# Mutating an antibody Fv against a Clostridium DUF1659 protein

The target was a DUF1659 domain-containing protein from Clostridium: MAATADKFKTSLILEYSIGQNEDGKDIIRRQKFSSIKIDALDDDLFQIANAFSPLLEHEVISLKKQDDSVILDY

The starting Fv, numbered sequentially along each chain, was: VH: QVQLVQSGAEVKKPGSSVKVSCKASGGTFRYFAYSWVRQAPGQGLEWMGGIIPVLGLINYAQKFQGRVTITADESTSTAYMELSSLRSEDTAVYYCARGPIILQGMDFWGQGTLVTVSS VL: DIQMTQSPSSLSASVGDRVTITCRASQSIGYDLNWYQQKPGKAPKLLIYAASKLASGVPSRFSGSGSGTDFTLTISSLQPEDFATYYCQQDGDEVWTFGQGTKVEIK

Structure prediction before any mutation:
Amino acid sequence: MAATADKFKTSLILEYSIGQNEDGKDIIRRQKFSSIKIDALDDDLFQIANAFSPLLEHEVISLKKQDDSVILDY
Amino acid sequence: QVQLVQSGAEVKKPGSSVKVSCKASGGTFRYFAYSWVRQAPGQGLEWMGGIIPVLGLINYAQKFQGRVTITADESTSTAYMELSSLRSEDTAVYYCARGPIILQGMDFWGQGTLVTVSS
Amino acid sequence: DIQMTQSPSSLSASVGDRVTITCRASQSIGYDLNWYQQKPGKAPKLLIYAASKLASGVPSRFSGSGSGTDFTLTISSLQPEDFATYYCQQDGDEVWTFGQGTKVEIK
């Protein structure tokens, strides 16, 4: 018998600049999308940053996918 | 030229359900966040929930959890909101609104759909 | 859900006055605060996003400030067309909430 990891949750985590506040300090936003569809395509996830880049004043700093799994003995 | 066009006004009886549609044009439908916001007569704005189709992500305000269902049909570029077990206090104008996933607020709004719940 | 409290609930002002509306969040939301204007019978219109960023086509007399829990919308010189109700809205959580609104009346 072999143990397997069964994915049960996927989250998408974005970090990006939204420019400077009124005092001239950089504003960094971190946005988490909890429990996205487990079968989301990596190309679709990557295109989120690219599709909105012309509309954003600032670049995406990081895009991360977080998978949570349970380890089971089958 | 983003446009959100909602279905027409409805009159409903208590205990029934209503499903409001919101057809989007301009841009690629699946890459935006679509929200439903209601406003009872003389009252403020109340966020009900939203959907991000590309992510399969749906969130509901706690007040509406269990009564509201939000869906999207990418083939028709249409978002839907269904509210069940209607009561007279659900009489309101229901708006759909769109914003980018990487947040810049809800910058485009539908015209609103009046739903009247009366016996 | 994060609660948003606006004050005042209403105010009256004259053309040319500086108007200030405040919004407080029940927990820190960083800069994740938007402002909307709504005129009677119309859908809301986005004014400010990310606490201080002016939305496209919005006059420069509108400005936003604040972070964390305390936020301010300022109209530097009130115009007749600014008669409306103003709402703050947080997007710092996956469940969004609006403030109760502030009605601005022109004397």

The site centred on a hydrophobic patch where target strand residues L12, L14 and F33 met I36, F52 and helical I48. Heavy-chain CDR-H2 and CDR-H3 covered this patch, with CDR-H1 beside target D44 and Q47. The light-chain loops lay along the target strands around I18, I27 and R29.

All structures and outcomes here are a model's predictions, plausible but never checked by measurement.

## Trial 1: heavy-chain R30Y/I101V

With heavy-chain R30Y/I101V swapped in, the Fv ended up a stronger predicted binder than the start and became the reference, the design carried forward. The CDR-H1 arginine had formed a salt bridge with target D44 but sat near positively charged K37. Tyrosine rested against D44 and hydrogen-bonded to K37, plausibly relieving repulsion. In CDR-H3, valine kept isoleucine's packing on target F33 and I48 but lost a backbone hydrogen bond to Q31. Neither mutation could be credited alone.

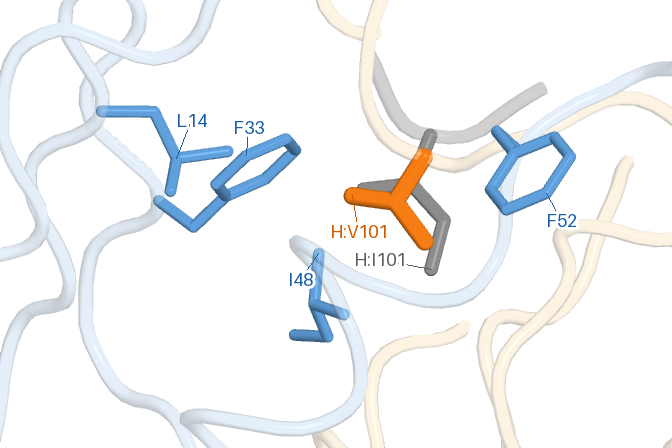
Heavy-chain I101V, with the old side chain gray, the new one orange, and target L14, F33, I48 and F52 blue. Only one of the repeated predictions is pictured each time, with dashes for its possible hydrogen bonds; the description keeps to bonds found in a majority of the models.

## Trial 2: heavy-chain Y31K/G56D

The heavy-chain Y31K/G56D variant's affinity was estimated to be lower than the reference's. The tyrosine had lain against target D44 and Q47, hydrogen-bonding to D44, whereas lysine only grazed A51 and F52. The CDR-H2 aspartate found no steady partner where glycine had brushed target K37, and the pose shifted.

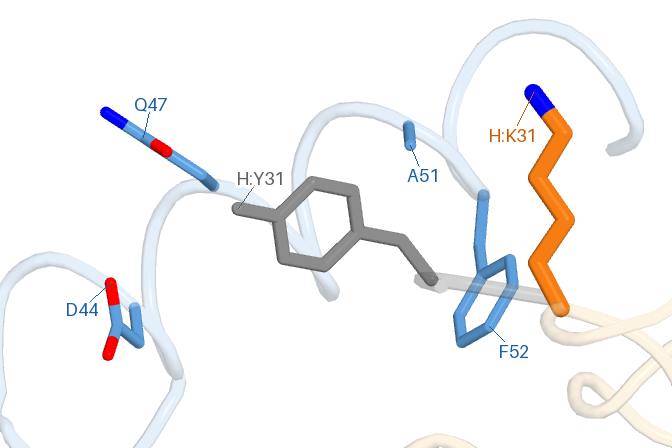
Heavy-chain Y31K with target D44, Q47, A51 and F52.

## Trial 3: heavy-chain Y31M/light-chain A50G

Heavy-chain Y31M/light-chain A50G gave what was predicted to be a poorer binder. Methionine packed along the target helix at D44, Q47 and I48 but lacked tyrosine's hydrogen bond. In CDR-L2, glycine removed the methyl group that had rested on target I18. Either loss may have mattered.

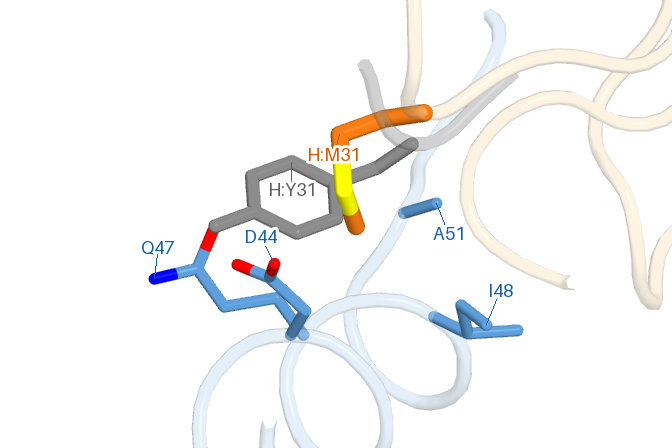
Heavy-chain Y31M with target D44, Q47, I48 and A51.

## Trial 4: heavy-chain Y30F/I102L

For heavy-chain Y30F/I102L, the model expected binding to hold, and the reference stayed unchanged. Phenylalanine still lay against target D44 but could not hydrogen-bond to K37. Leucine kept isoleucine's contacts with target Y16, I48 and H58, adding A49 and a backbone hydrogen bond to Y16. The lost hydroxyl may have been dispensable, or gains elsewhere may have offset it.

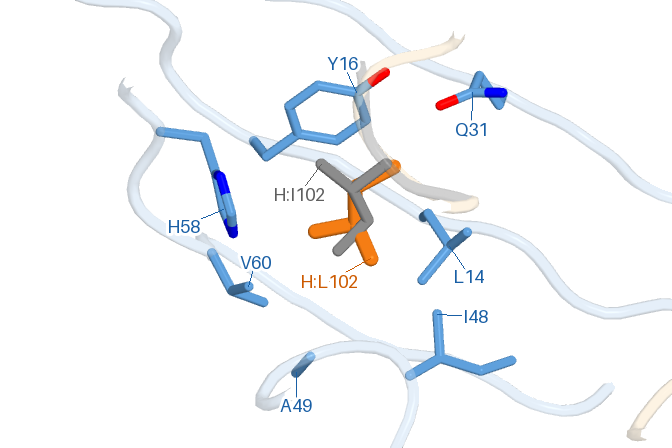
Heavy-chain I102L with target residues including Y16, I48, A49 and H58.

## Trial 5: heavy-chain L103P/light-chain D32W

Heavy-chain L103P/light-chain D32W probably left the Fv binding more tightly, by the model's estimate, and this became the reference. Tryptophan traded aspartate's salt bridge with target R29 for broad packing across I18, I27 and R29, a surface whose aliphatic groups could suit an indole ring.

In CDR-H3, leucine had contacted target Y16, L56 and H58. Proline instead lay against R29 and made a backbone hydrogen bond to it, while neighbouring heavy-chain Q104 gained hydrogen bonds to target H58 and the E57 backbone.

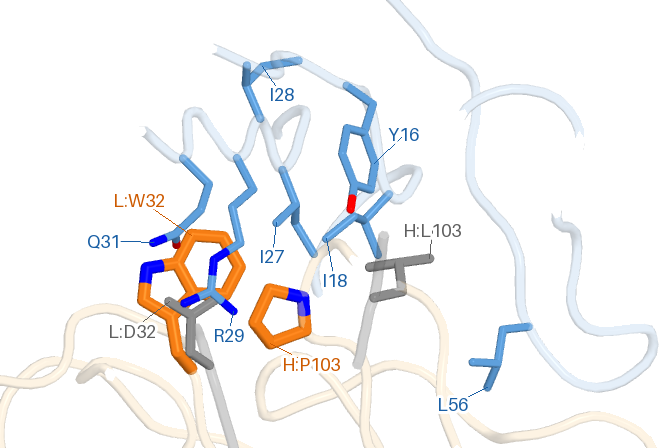
Heavy-chain L103P/light-chain D32W with target residues including Y16, I18, I27, R29 and L56.

## Trial 6: heavy-chain L55R/light-chain Y49V

Swapping in heavy-chain L55R/light-chain Y49V produced a far weaker predicted binder. The leucine had nestled among target L12, F33, I36 and I48. The framework tyrosine had touched target I18 and L56 and hydrogen-bonded to the E57 backbone. The variant could not be placed reliably, so its contacts were unknown, though a charge in that hydrophobic pocket would presumably be costly.

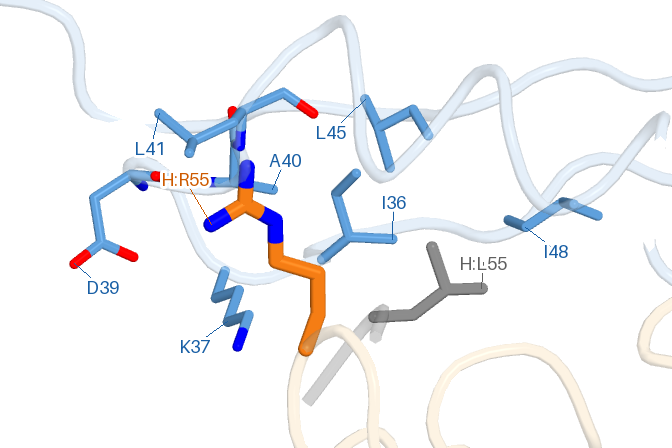
Heavy-chain L55R, laid onto the reference's pose, with target residues including I36, K37, L45 and I48.

## Trial 7: heavy-chain R98K/light-chain A50V

The estimated affinity of heavy-chain R98K/light-chain A50V fell below the reference's. Arginine had only skimmed target F52, S53 and P54, and lysine made no lasting contact. Valine added target I18 to alanine's contact with I27, but light-chain Y49 and K53 lost their packing on those two residues, respectively. The branched side chain may have crowded its neighbours.

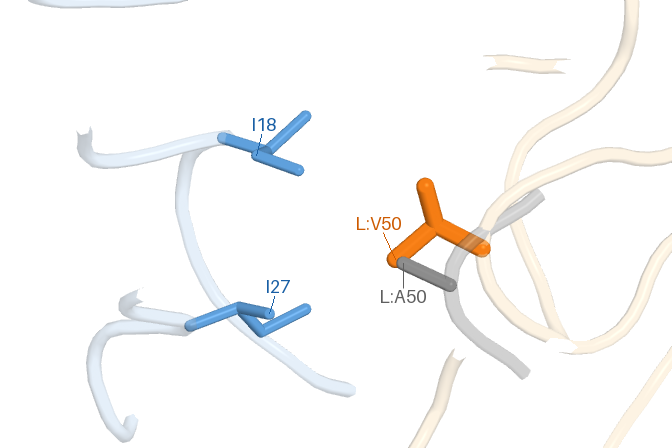
Light-chain A50V with target I18 and I27.

## Trial 8: heavy-chain Y30A/F32K

Heavy-chain Y30A/F32K was modelled as a far poorer binder than the reference. Tyrosine had engaged target K37 and D44, and phenylalanine had covered A51 and F52. Neither replacement held a steady contact, suggesting that CDR-H1 had lost much of its grip.

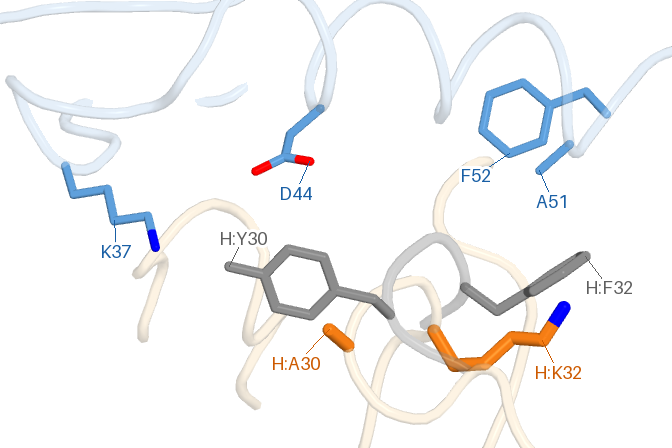
Heavy-chain Y30A/F32K with target K37, D44, A51 and F52.

## Trial 9: heavy-chain F32Y/light-chain W32D

For heavy-chain F32Y/light-chain W32D, the model expected binding to fall. Tyrosine preserved the packing on target A51 and F52 and added a hydrogen bond to the F52 backbone. Aspartate recovered the salt bridge with target R29 but gave up I18 and I27. The new polar contacts apparently did not repay what was lost.

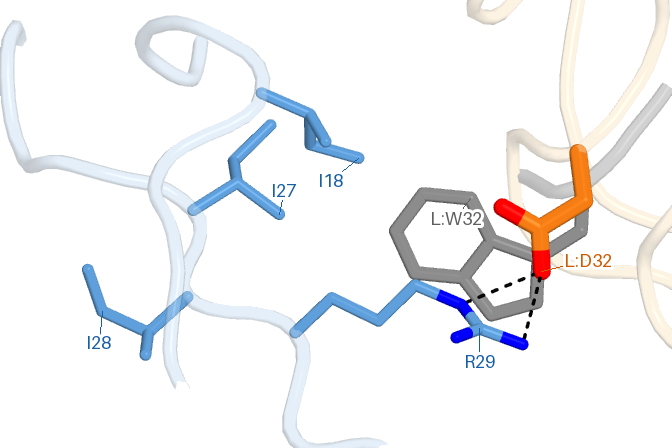
Light-chain W32D with target I18, I27, I28 and R29.

## Trial 10: light-chain W32D/K53R

Light-chain W32D/K53R was predicted to leave the Fv binding less tightly. Aspartate again replaced tryptophan's packing with a salt bridge to target R29. Arginine kept lysine's salt bridge with target E57 and hydrogen-bonded to the backbone of I18 instead of Q20. Both positions stopped packing on target I18 and I27, a plausible cause of the decline.

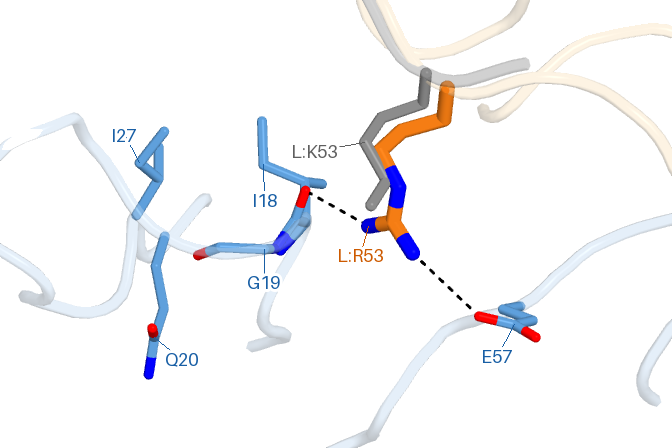
Light-chain K53R with target I18, G19, Q20, I27 and E57.

## Trial 11: heavy-chain L55V/light-chain Y49I

With heavy-chain L55V/light-chain Y49I swapped in, the Fv ended up a weaker predicted binder. Valine kept the backbone pairing with target K37 and the contact with I36, but seemed too short to reach L12, F33 and I48. Isoleucine retained target L56 while losing tyrosine's contacts with I18 and the E57 backbone.

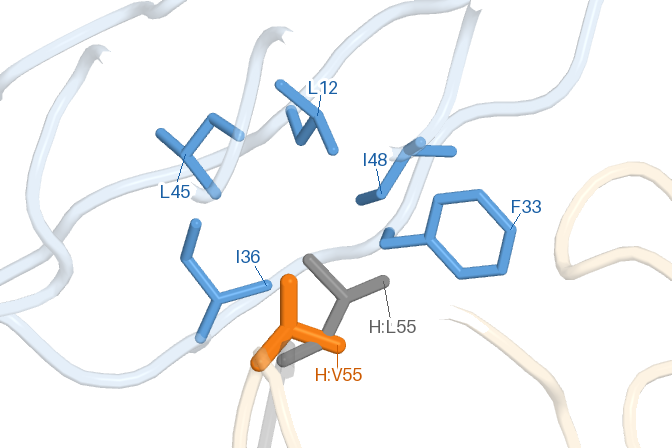
Heavy-chain L55V with target L12, F33, I36, L45 and I48.

## Trial 12: heavy-chain L55V/light-chain Y49A

The heavy-chain L55V/light-chain Y49A variant's affinity was also estimated to be lower than the reference's. Valine again packed only against target I36, and alanine only against L56. Since both valine variants also removed the light-chain tyrosine, the cost of an underfilled pocket could not be separated from that loss.

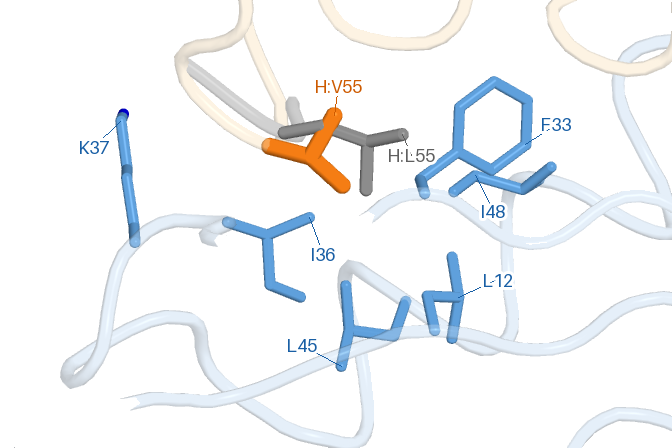
Heavy-chain L55V with target L12, F33, I36, K37, L45 and I48.

## Trial 13: heavy-chain Y30N/P100Q

Heavy-chain Y30N/P100Q made for a far poorer binder in the prediction. Asparagine kept neither of tyrosine's contacts with target K37 and D44. Glutamine merely brushed target A51, whereas proline had rested on L56. Heavy-chain F32 also came away from target A51 and F52, suggesting a disturbance beyond the mutated residues.

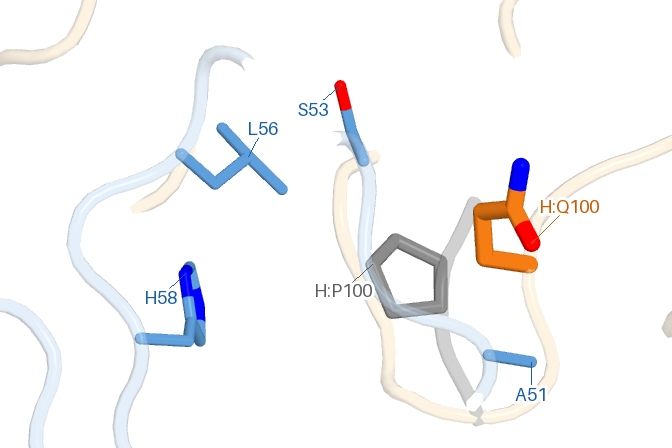
Heavy-chain P100Q with target A51, S53, L56 and H58.

## Trial 14: heavy-chain L55F/light-chain W32D

For heavy-chain L55F/light-chain W32D, the model expected binding to fall sharply. Phenylalanine kept all of leucine's contacts and reached target L45, although heavy-chain L57 lost target I36. Aspartate again gave up tryptophan's packing for the target R29 salt bridge. The ring may have strained the pocket, but the contacts did not explain so large a drop.

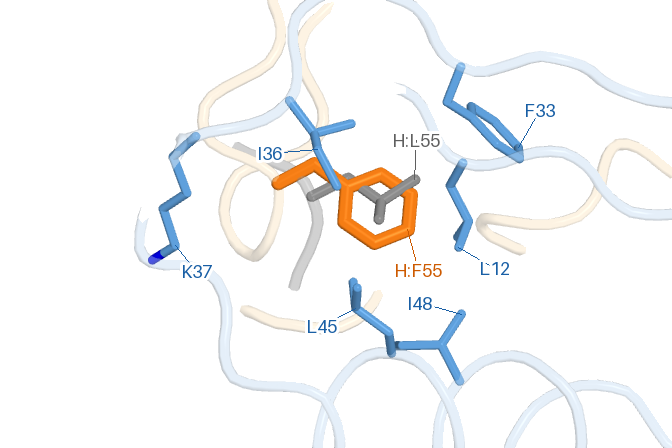
Heavy-chain L55F with target L12, F33, I36, K37, L45 and I48.

## Trial 15: heavy-chain I102P/G105P

Heavy-chain I102P/G105P was predicted to leave the Fv binding more tightly, and both mutations were kept. Where isoleucine had touched target Y16 and R29, proline lay against L14, Y16 and H58. The second proline reached target L56, where glycine had made no steady contact. Between them, heavy-chain P103 left target R29 for contacts including I18 and L56. The prolines may have stiffened CDR-H3 in a shape that fitted this surface.

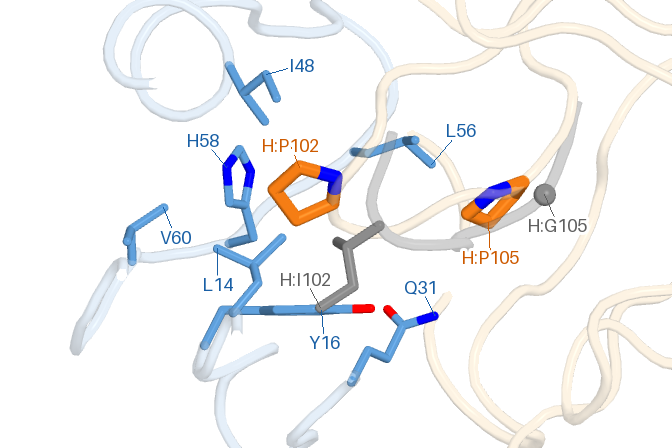
Heavy-chain I102P/G105P with target residues including L14, Y16, L56 and H58.

## The final design

The best design carried heavy-chain R30Y/I101V/I102P/L103P/G105P and light-chain D32W. It was predicted to bind far better than the start, through a confidently modelled interface.

Its sequence was: VH: QVQLVQSGAEVKKPGSSVKVSCKASGGTFYYFAYSWVRQAPGQGLEWMGGIIPVLGLINYAQKFQGRVTITADESTSTAYMELSSLRSEDTAVYYCARGPVPPQPMDFWGQGTLVTVSS VL: DIQMTQSPSSLSASVGDRVTITCRASQSIGYWLNWYQQKPGKAPKLLIYAASKLASGVPSRFSGSGSGTDFTLTISSLQPEDFATYYCQQDGDEVWTFGQGTKVEIK

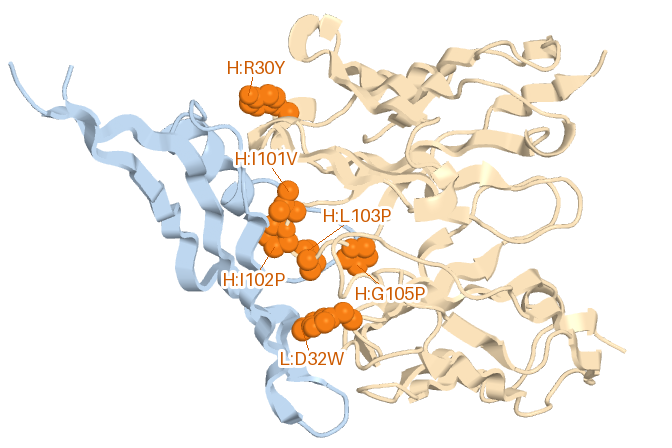
The whole final complex, with the target pale blue, the binder pale orange, and side chains that differ from the start as orange spheres.

## What this target wants

The predictions favored close hydrophobic packing edged with hydrogen bonds. Mutations always came in pairs, so preferences at single positions remain inferences.

On the heavy-chain side, they favored aromatics at positions 30 to 32, against target D44, Q47, A51 and F52. Leucine suited heavy-chain position 55, in the pocket formed by target L12, F33, I36 and I48. A proline-rich CDR-H3 suited target L14, Y16, L56 and H58.

On the light-chain side, they favored W32, Y49, A50 and K53 gathered around target I18 and I27, with the tyrosine and lysine also engaging target E57.

Designs fared worse when they stripped the CDR-H1 rings, replaced heavy-chain P100 with glutamine, or made heavy-chain L55 charged, shorter or bulkier. The same went for removing light-chain Y49, or exchanging the broad packing of light-chain W32 for a salt bridge.